Biochemist: The target is the Appr-1-p processing protein from an unclassified Virgibacillus.

Its sequence is: MKNNFSDVKAEIDLFIKNNMIIDLVNSLNIPDDFNSPKIEVEPNGTFGKIYGDFSIELDKRVEKAKKAQTIGEYVANLFEEKRKEDPKLIGRTTIAGINKEYKSKLINNRIHPSKEKLLCLAIAFKLNMEETEKLLRIAGWSLAKENTILDTILAFFIERGFYKISEIDEYLDEYNEPVIFSIK

The starting minibinder is: MRRVEIKIRDSDGQEYTLRVTFDNPDQYEYPRVDIKFAVAMFLIYLLSRGLDPSKAEILSIEEIN

Here is the predicted structure of the unmutated complex.
């Protein structure tokens, strides 16, 4: 099979045309074992100049990432915001399987939550789709076209603003998925 | 070790050659991720130079020896 890269070029051209450069970066499905490639840049005859600028920009991004809000910090703030908005929302997190121990580990960055667990938190806090996508993105997840049955069902109800857990559990059971409390 | 060469033209018409060297020869998808990463970094570089990256044009993407 010829390796002509036409598919990846077309994808990149679309992001450029629509001025979606940050979305291009966010669309990378970077494997856990990814090693950043060595990138050498040569303008019409001035190679070293661009290479140096490239390194400086990468260093700036690395430093920004080191200062970026962690999932634990984000969730801690989210709990505080929801407590002020409606204290009853805090009680719903127990139904999502977020007891004191889990919450402590999550807020202190001692565990990395699964996509499905964050969707359960989104249902507990009645997050809309934009808020849910932000929560997932900070933890390194995204809503993808080819989801598991479980995350498809949870995302469907979030999209529709439907947060009644007992009824969501009836649909989960119909599809042989774990109920919200049982989701790991 | 694999290498890809990407030729890009900026909004002022200047042409660049990106030579991307990556160390993932056994995975079909890694050339795509490496290429996207390299282009994304270059577009951020264009922004840092005050150029409009939405006007950039990818001229070619080729694997090289």

Structural biologist: Every structure and effect on binding here is a computed estimate, presumably sensible but not measured.

Biochemist: What does Y16K+D34N+L43D do to the binder?

Structural biologist: It is expected to reduce affinity sharply. Originally, strand residue Tyr16 rests on target Val41 and Pro43, while in the binder's helix Asp34 meets target Phe34 and Pro37, and Leu43 meets target Ile16 and Ile21. The mutant cannot be placed reliably. A charge beside those isoleucines may be costly, but no mutation is isolated. The starting design remains the incumbent.

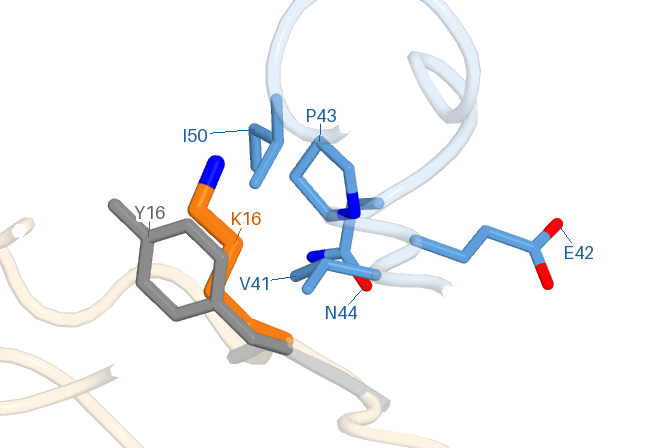
Y16K overlaid on the earlier pose near target Val41 and Pro43, with the old side chain gray, the new one orange and target residues blue. These views use one predicted model apiece and draw its polar contacts as dashes; the discussion ignores those that don't recur across predictions.

Biochemist: What about F42P?

Structural biologist: Computed binding goes down, so it is dropped. Binder Phe42 lies against target Val41, and with proline the binding geometry becomes uncertain. Proline removes the aromatic ring and lacks a backbone hydrogen bond donor, so it probably disturbs both the contact and the helix.

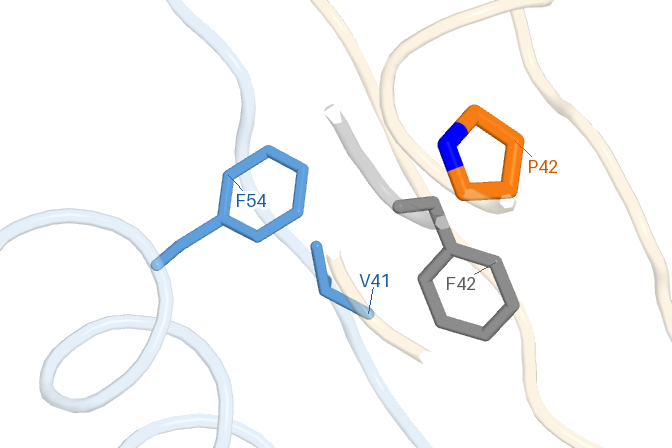
F42P overlaid on the earlier pose, with target Val41 and Phe54.

Biochemist: How does V4M+L18M+R19T+L59E fare?

Structural biologist: Predicted affinity is about the same, and the incumbent stays. All four sit in binder strands. Met4 and Met18 keep the contacts with target Phe5 and Val41, and Glu59 only grazes target Lys9. Binder Thr19 loses the salt bridge to target Glu42 but keeps the backbone hydrogen bond to Glu40, which needs no particular side chain. Binder Ile58 gains a backbone hydrogen bond to target Lys9, so small effects may cancel.

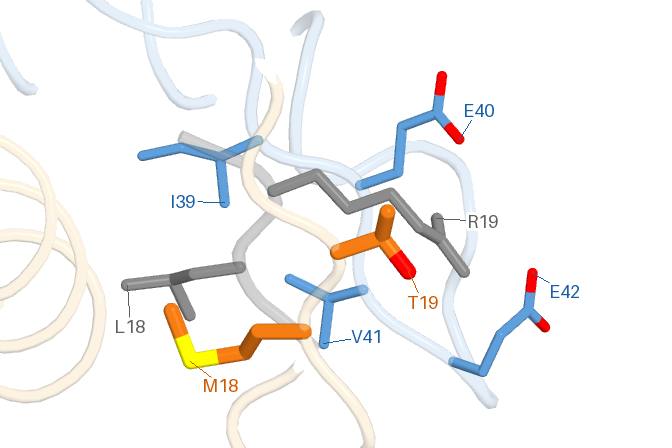
R19T and L18M beside target Glu40, Val41 and Glu42.

Biochemist: And Y45W, in the helix?

Structural biologist: Computed binding hardly moves, so tyrosine stays. Binder Tyr45 touches target Ile50 and Phe54, whereas tryptophan keeps only Phe54. Elsewhere, binder Ile58 gains a hydrogen bond to target Lys9, and binder Asp34 loses target Pro37. The larger ring seems to add nothing in this pose.

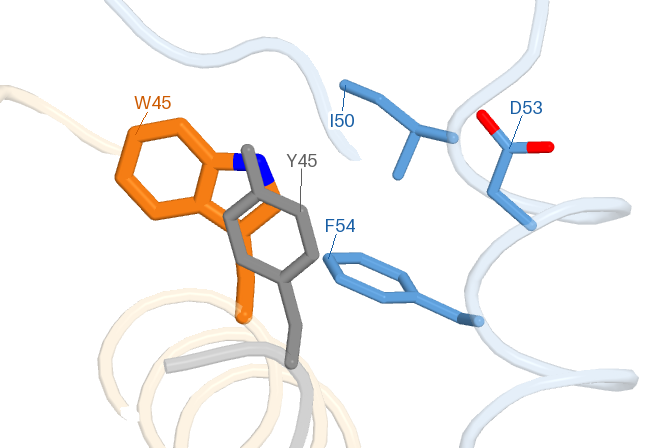
Y45W with target Ile50, Asp53 and Phe54.

Biochemist: What happens with M41Q?

Structural biologist: It is predicted to bind about equally well and is not kept. Binder Met41 contacts target Phe54, while glutamine contacts target Tyr51. A flexible polar side chain of similar length can apparently trade one aromatic neighbor for another.

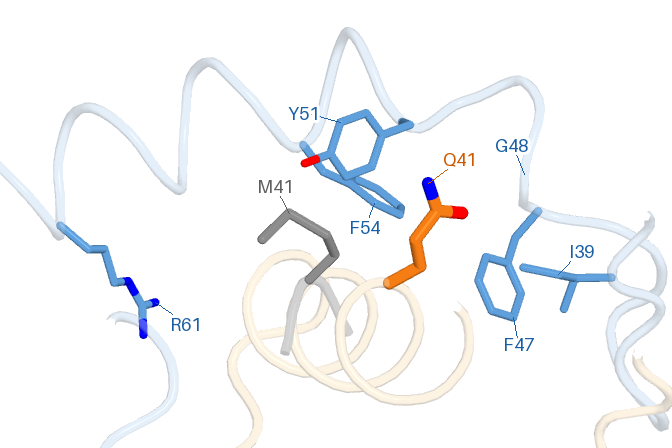
M41Q near target Tyr51 and Phe54.

Biochemist: And V20I+M41L+S54L+I61L?

Structural biologist: That mutant is predicted to bind worse, leaving the incumbent in place. Binder Val20 normally meets target Pro37, Met41 meets target Phe54, loop residue Ser54 meets target Asn19, and Ile61 meets target Phe5 and Lys9. No dependable pose emerges. Altered branching or a bulkier loop might spoil the fit, but I cannot separate them.

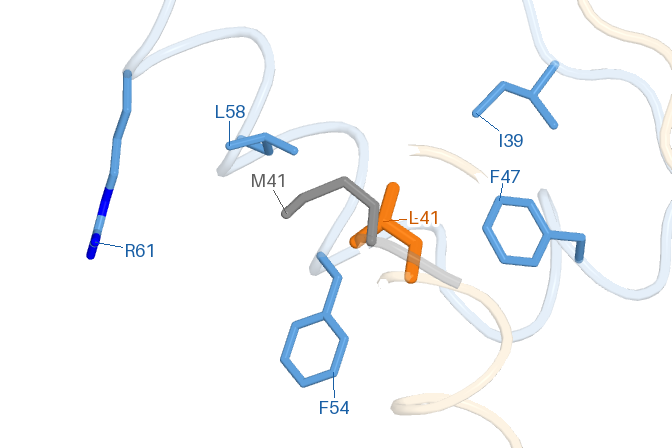
M41L with target Phe47, Phe54 and Leu58.

Biochemist: What does R32F+K36V+L43V+E63I do?

Structural biologist: It is expected to enhance affinity greatly and becomes the incumbent. Binder Arg32 and Lys36 give up their salt bridges to target Asp7 and Glu11, and the pose shifts. Where arginine leans on target Val8, Phe32 also reaches Ile12, Leu24, Leu28 and His112. Binder Val36 keeps target Leu24 and Leu28, leaves Val8 and Ile12, and adds Val25. Binder Val43 retains target Ile21 but not Ile16, and Ile63 stays on target Phe5.

In the binder's loop, Pro25 now meets target Asp33, and Tyr28 engages target Asn29 and Asn109, although binder Ile35, Ala40 and Pro53 lose contacts. I infer that this largely hydrophobic patch prefers nonpolar partners, but the credit belongs to the whole set.

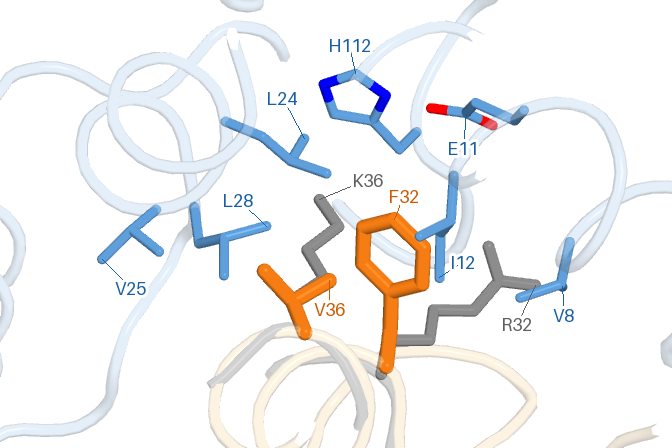
K36V and R32F, with the old binder overlaid on the new pose, near target Val8, Ile12, Leu24 and Leu28.

Biochemist: How about R19K on that background?

Structural biologist: Computed binding goes up, and Lys19 is carried forward. Like arginine, it pairs its backbone with target Glu40 and forms a salt bridge to Glu42, but it also lies against Glu42. The slimmer side chain may fit more closely while preserving the charge pair.

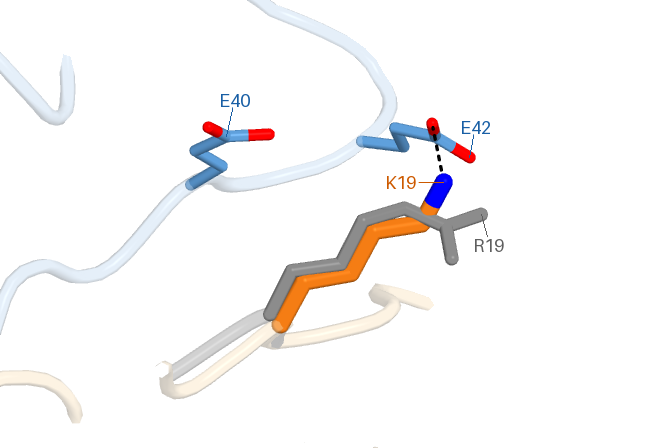
R19K with target Glu40 and Glu42.

Biochemist: What comes of L18D+D26A+A56M+L59A?

Structural biologist: Computed binding falls steeply, so the incumbent stands. Binder Leu18 rests on target Val41, whereas binder Asp26, Ala56 and Leu59 make little or no contact. The mutant has no trustworthy placement. I suspect Asp18, which puts a charge and a poor strand former beside a hydrophobic partner, though it is not isolated.

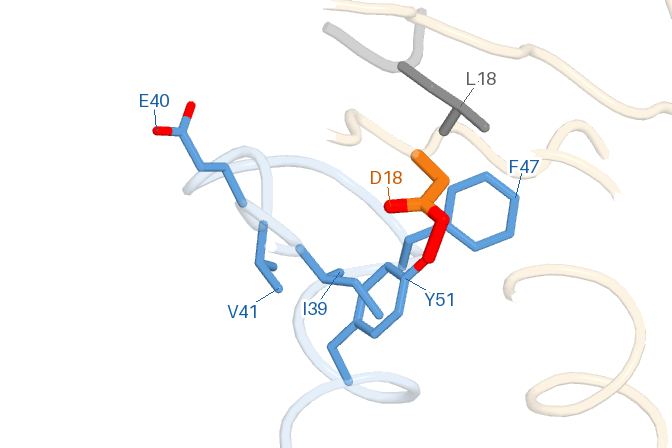
L18D near target Ile39, Val41 and Phe47.

Biochemist: And K19R+D34Y+V36K?

Structural biologist: It is predicted to bind far worse and is discarded. It gives up binder Lys19's fit against target Glu42, enlarges a residue that only brushes target Phe34 and Pro37, and returns a charge to target Leu24, Val25 and Leu28. The new contacts are uncertain. The starting binder accommodates Lys36, so any penalty there may depend on the shifted pose with Phe32 nearby.

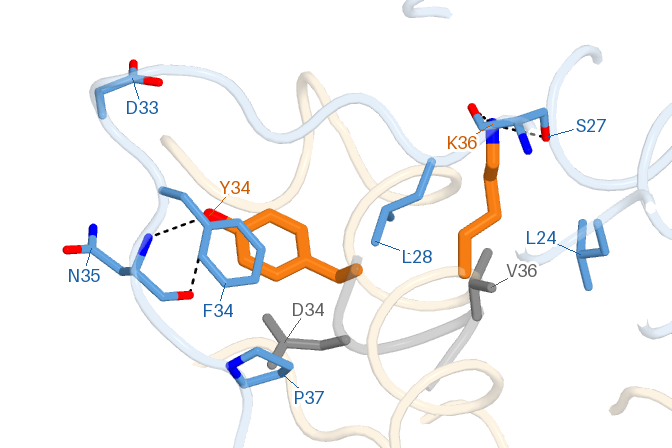
V36K and D34Y with target Leu24, Leu28, Phe34 and Pro37.

Biochemist: What about Q27L+V36M+A40L?

Structural biologist: This set is expected to reduce affinity greatly and is not kept. In the incumbent, loop residue Gln27 hydrogen bonds to target Asn29, Val36 sits against target Leu24, Val25 and Leu28, and Ala40 touches target Leu58. The mutant's position is unresolved. Losing that bond or crowding the helix face could each contribute.

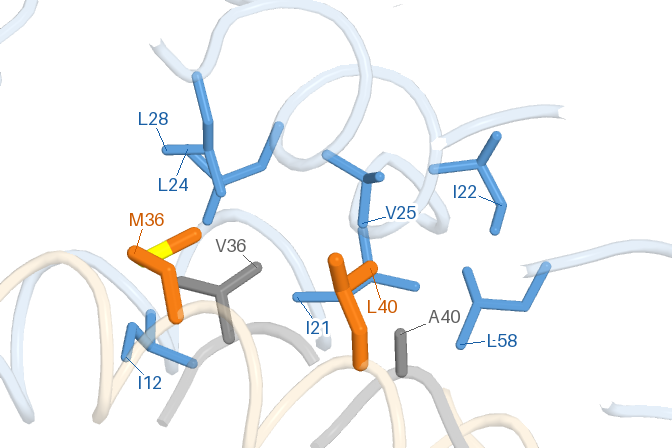
V36M and A40L overlaid on the earlier pose, near target Leu24, Val25, Leu28 and Leu58.

Biochemist: What does Y28Q do alone?

Structural biologist: Computed binding drops sharply, so tyrosine stays. From the binder's loop, Tyr28 hydrogen bonds to the backbone of target Asn29 and lies against Asn29, Asn109, Arg110 and Ile111. Glutamine yields no convincing complex. It can also form hydrogen bonds, so the ring's reach and broad surface probably matter.

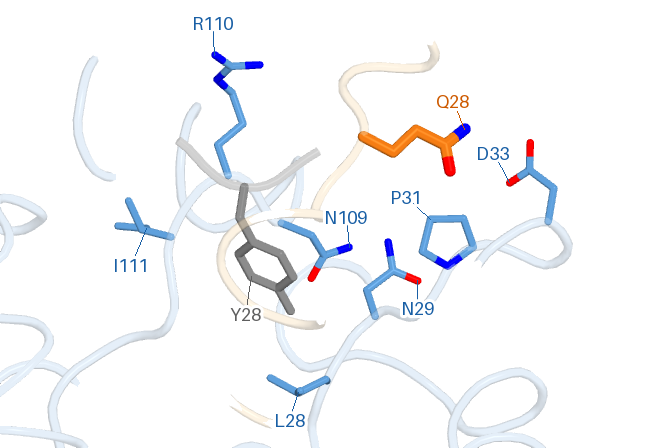
Y28Q overlaid on the earlier pose, with target Asn29, Asn109, Arg110 and Ile111.

Biochemist: And V33Y?

Structural biologist: The mutant is predicted to bind much worse, and valine is retained. Binder Val33 nestles among target Leu28, Ile30 and Phe34. Tyrosine is probably too large for that space, though there is no reliable pose to confirm a clash.

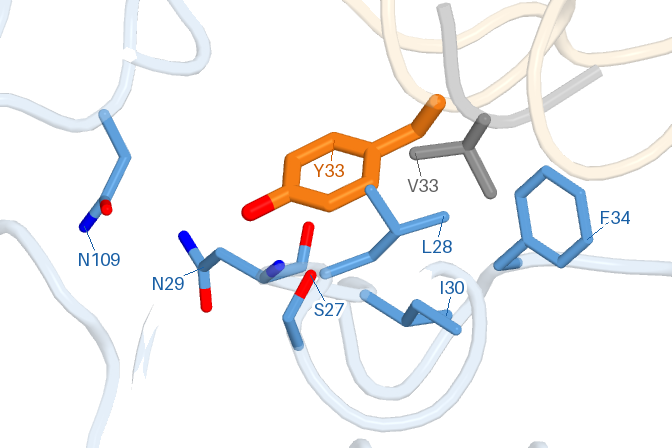
V33Y overlaid on the earlier pose, with target Leu28, Ile30 and Phe34.

Biochemist: How does Q14S+E29S+V39F compare?

Structural biologist: Computed binding goes far down, and the incumbent holds. Binder Gln14 only skims target Pro43, but Glu29 forms a salt bridge to target Lys105 and a backbone hydrogen bond to Arg110. Binder Val39 fits against target Ile12, Ile16 and Ile21. With the mutant's geometry unclear, the lost charge and the added bulk are both plausible causes.

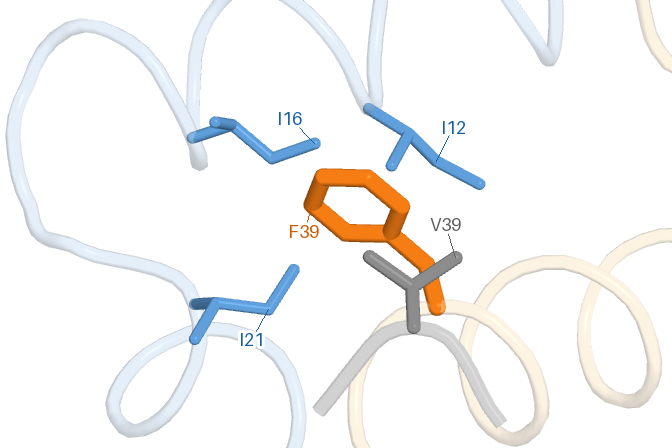
V39F overlaid on the earlier pose, with target Ile12, Ile16 and Ile21.

Biochemist: What about Y28K+E29D+I61A?

Structural biologist: It is expected to reduce affinity markedly and is set aside. The binder loses Tyr28's ring, shortens the acid that reaches target Lys105, and trims the strand residue covering target Phe5 and Lys9. No clear pose results. Y28Q suggests that losing the ring could be enough, although the other mutations may contribute.

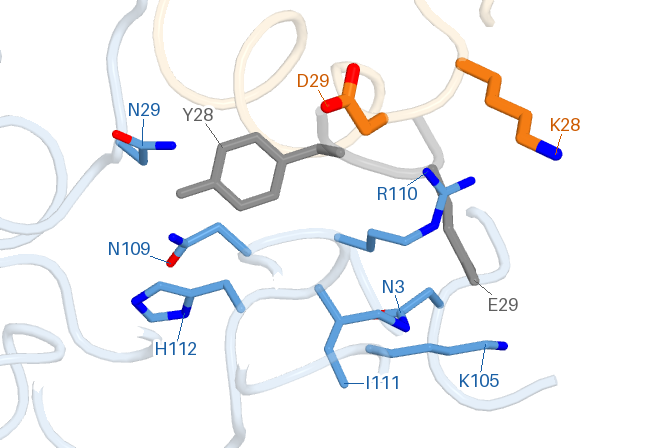
Y28K and E29D overlaid on the earlier pose, near target Asn29, Lys105 and Arg110.

Biochemist: And E15W+Q27E+M41Y?

Structural biologist: This one is predicted to bind far worse, so nothing is carried forward. Binder Glu15 scarcely reaches the target, Gln27 bonds to target Asn29, and Met41 lies among target Tyr51, Phe54, Ser55 and Leu58. The mutant cannot be positioned with confidence. Since glutamine is tolerated at position 41 in the earlier pose, that site may prefer flexible, unbranched chains, but tyrosine's own effect is unknown.

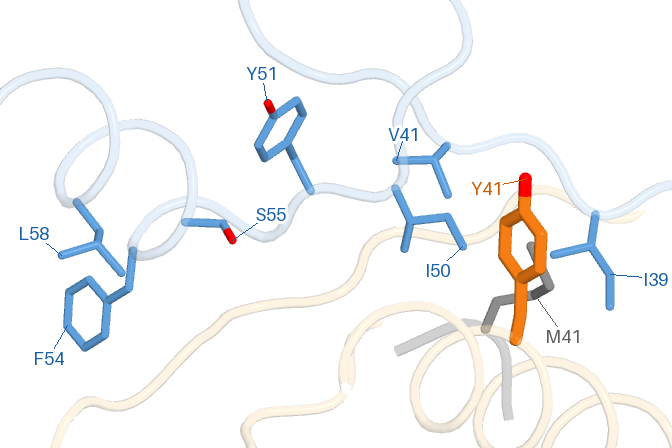
M41Y with target Tyr51, Phe54, Ser55 and Leu58.

Biochemist: What happens with F37Y+I44F+Y45W?

Structural biologist: It is predicted to bind better and becomes the incumbent. Binder Tyr37 keeps phenylalanine's contacts with target Ser36, Pro37, Ile39, Leu58 and Val62, adds Phe34, and hydrogen bonds to Ser36 and Asp59. Binder Phe44 reaches beyond target Phe54 to Ile22 and Leu58, while Trp45 adds target Ile50 to Phe47. The new hydroxyl and fuller packing plausibly help. Y45W alone is neutral in the earlier pose, and no mutation is isolated in this one.

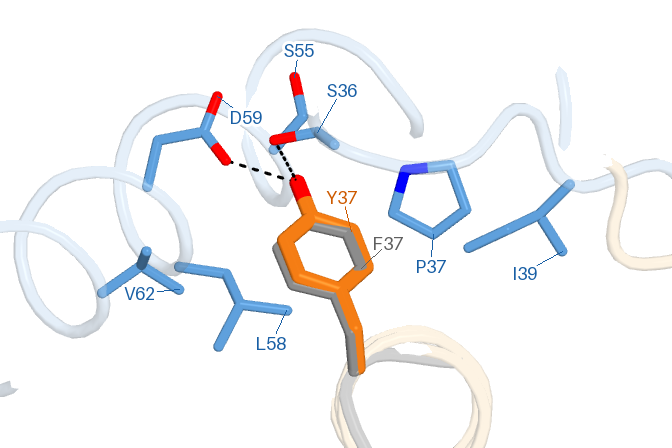
F37Y with target Ser36, Pro37, Leu58 and Asp59.

Biochemist: And S54Q?

Structural biologist: Computed binding goes down substantially, so serine stays. Binder Ser54 touches target Lys17, and glutamine keeps that contact while adding a hydrogen bond to its backbone. Elsewhere, binder Asn24 loses its contacts with target Phe34 and Asn35, including a hydrogen bond. The local contacts do not explain the drop, though that loss may contribute.

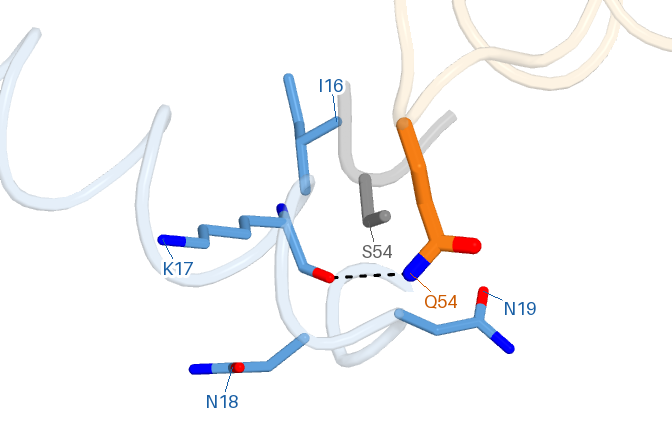
S54Q near target Ile16, Lys17, Asn18 and Asn19.

Biochemist: Which design comes out best overall?

Structural biologist: The incumbent, carrying R19K+R32F+K36V+F37Y+L43V+I44F+Y45W+E63I. It is predicted to bind far better than the start, with a confidently modelled interface.

Its sequence is: MRRVEIKIRDSDGQEYTLKVTFDNPDQYEYPFVDIVYAVAMFVFWLLSRGLDPSKAEILSIEIIN

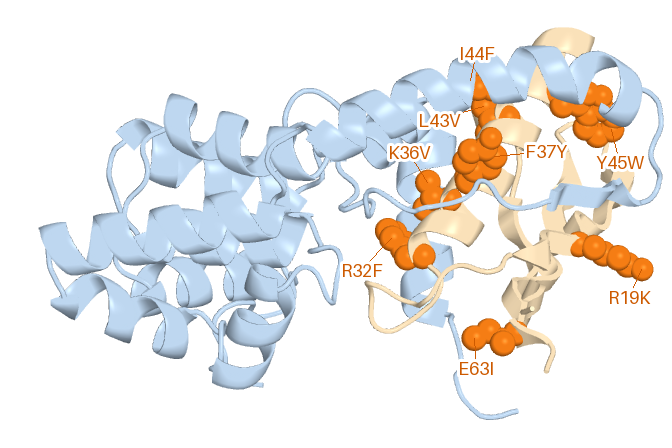
The whole final complex, with the target pale blue, the binder pale orange and side chains that differ from the start as orange spheres.

Biochemist: So what does this target want from a binder?

Structural biologist: The predictions favor a hydrophobic helix face with sizes matched to each site. Binder Phe32 covers the target patch around Ile12, Leu24 and Leu28, while Phe44 and Trp45 cover the target helix bearing Phe47 and Phe54. Binder Tyr37 combines packing with hydrogen bonds to target Ser36 and Asp59. Between these rings, the favored binder has compact valines at 33, 36, 39 and 43, a small Ala40 and a flexible Met41.

Around that helix, they favor a binder strand pairing with the backbone of target Lys38, Glu40 and Glu42, with nonpolar Leu18 on target Val41 and Lys19 beside target Glu42. The binder's loop supplies aromatic Tyr28 and acidic Glu29, the latter facing target Lys105, and binder Ile61 and Ile63 cover target Phe5.

Single mutations argue against proline at binder position 42, tyrosine at 33, and glutamine at 28 or 54. Less directly, combined mutants caution against acids at 18 and 43, and against enlarging 36, 39 or 40 once Phe32 is in place.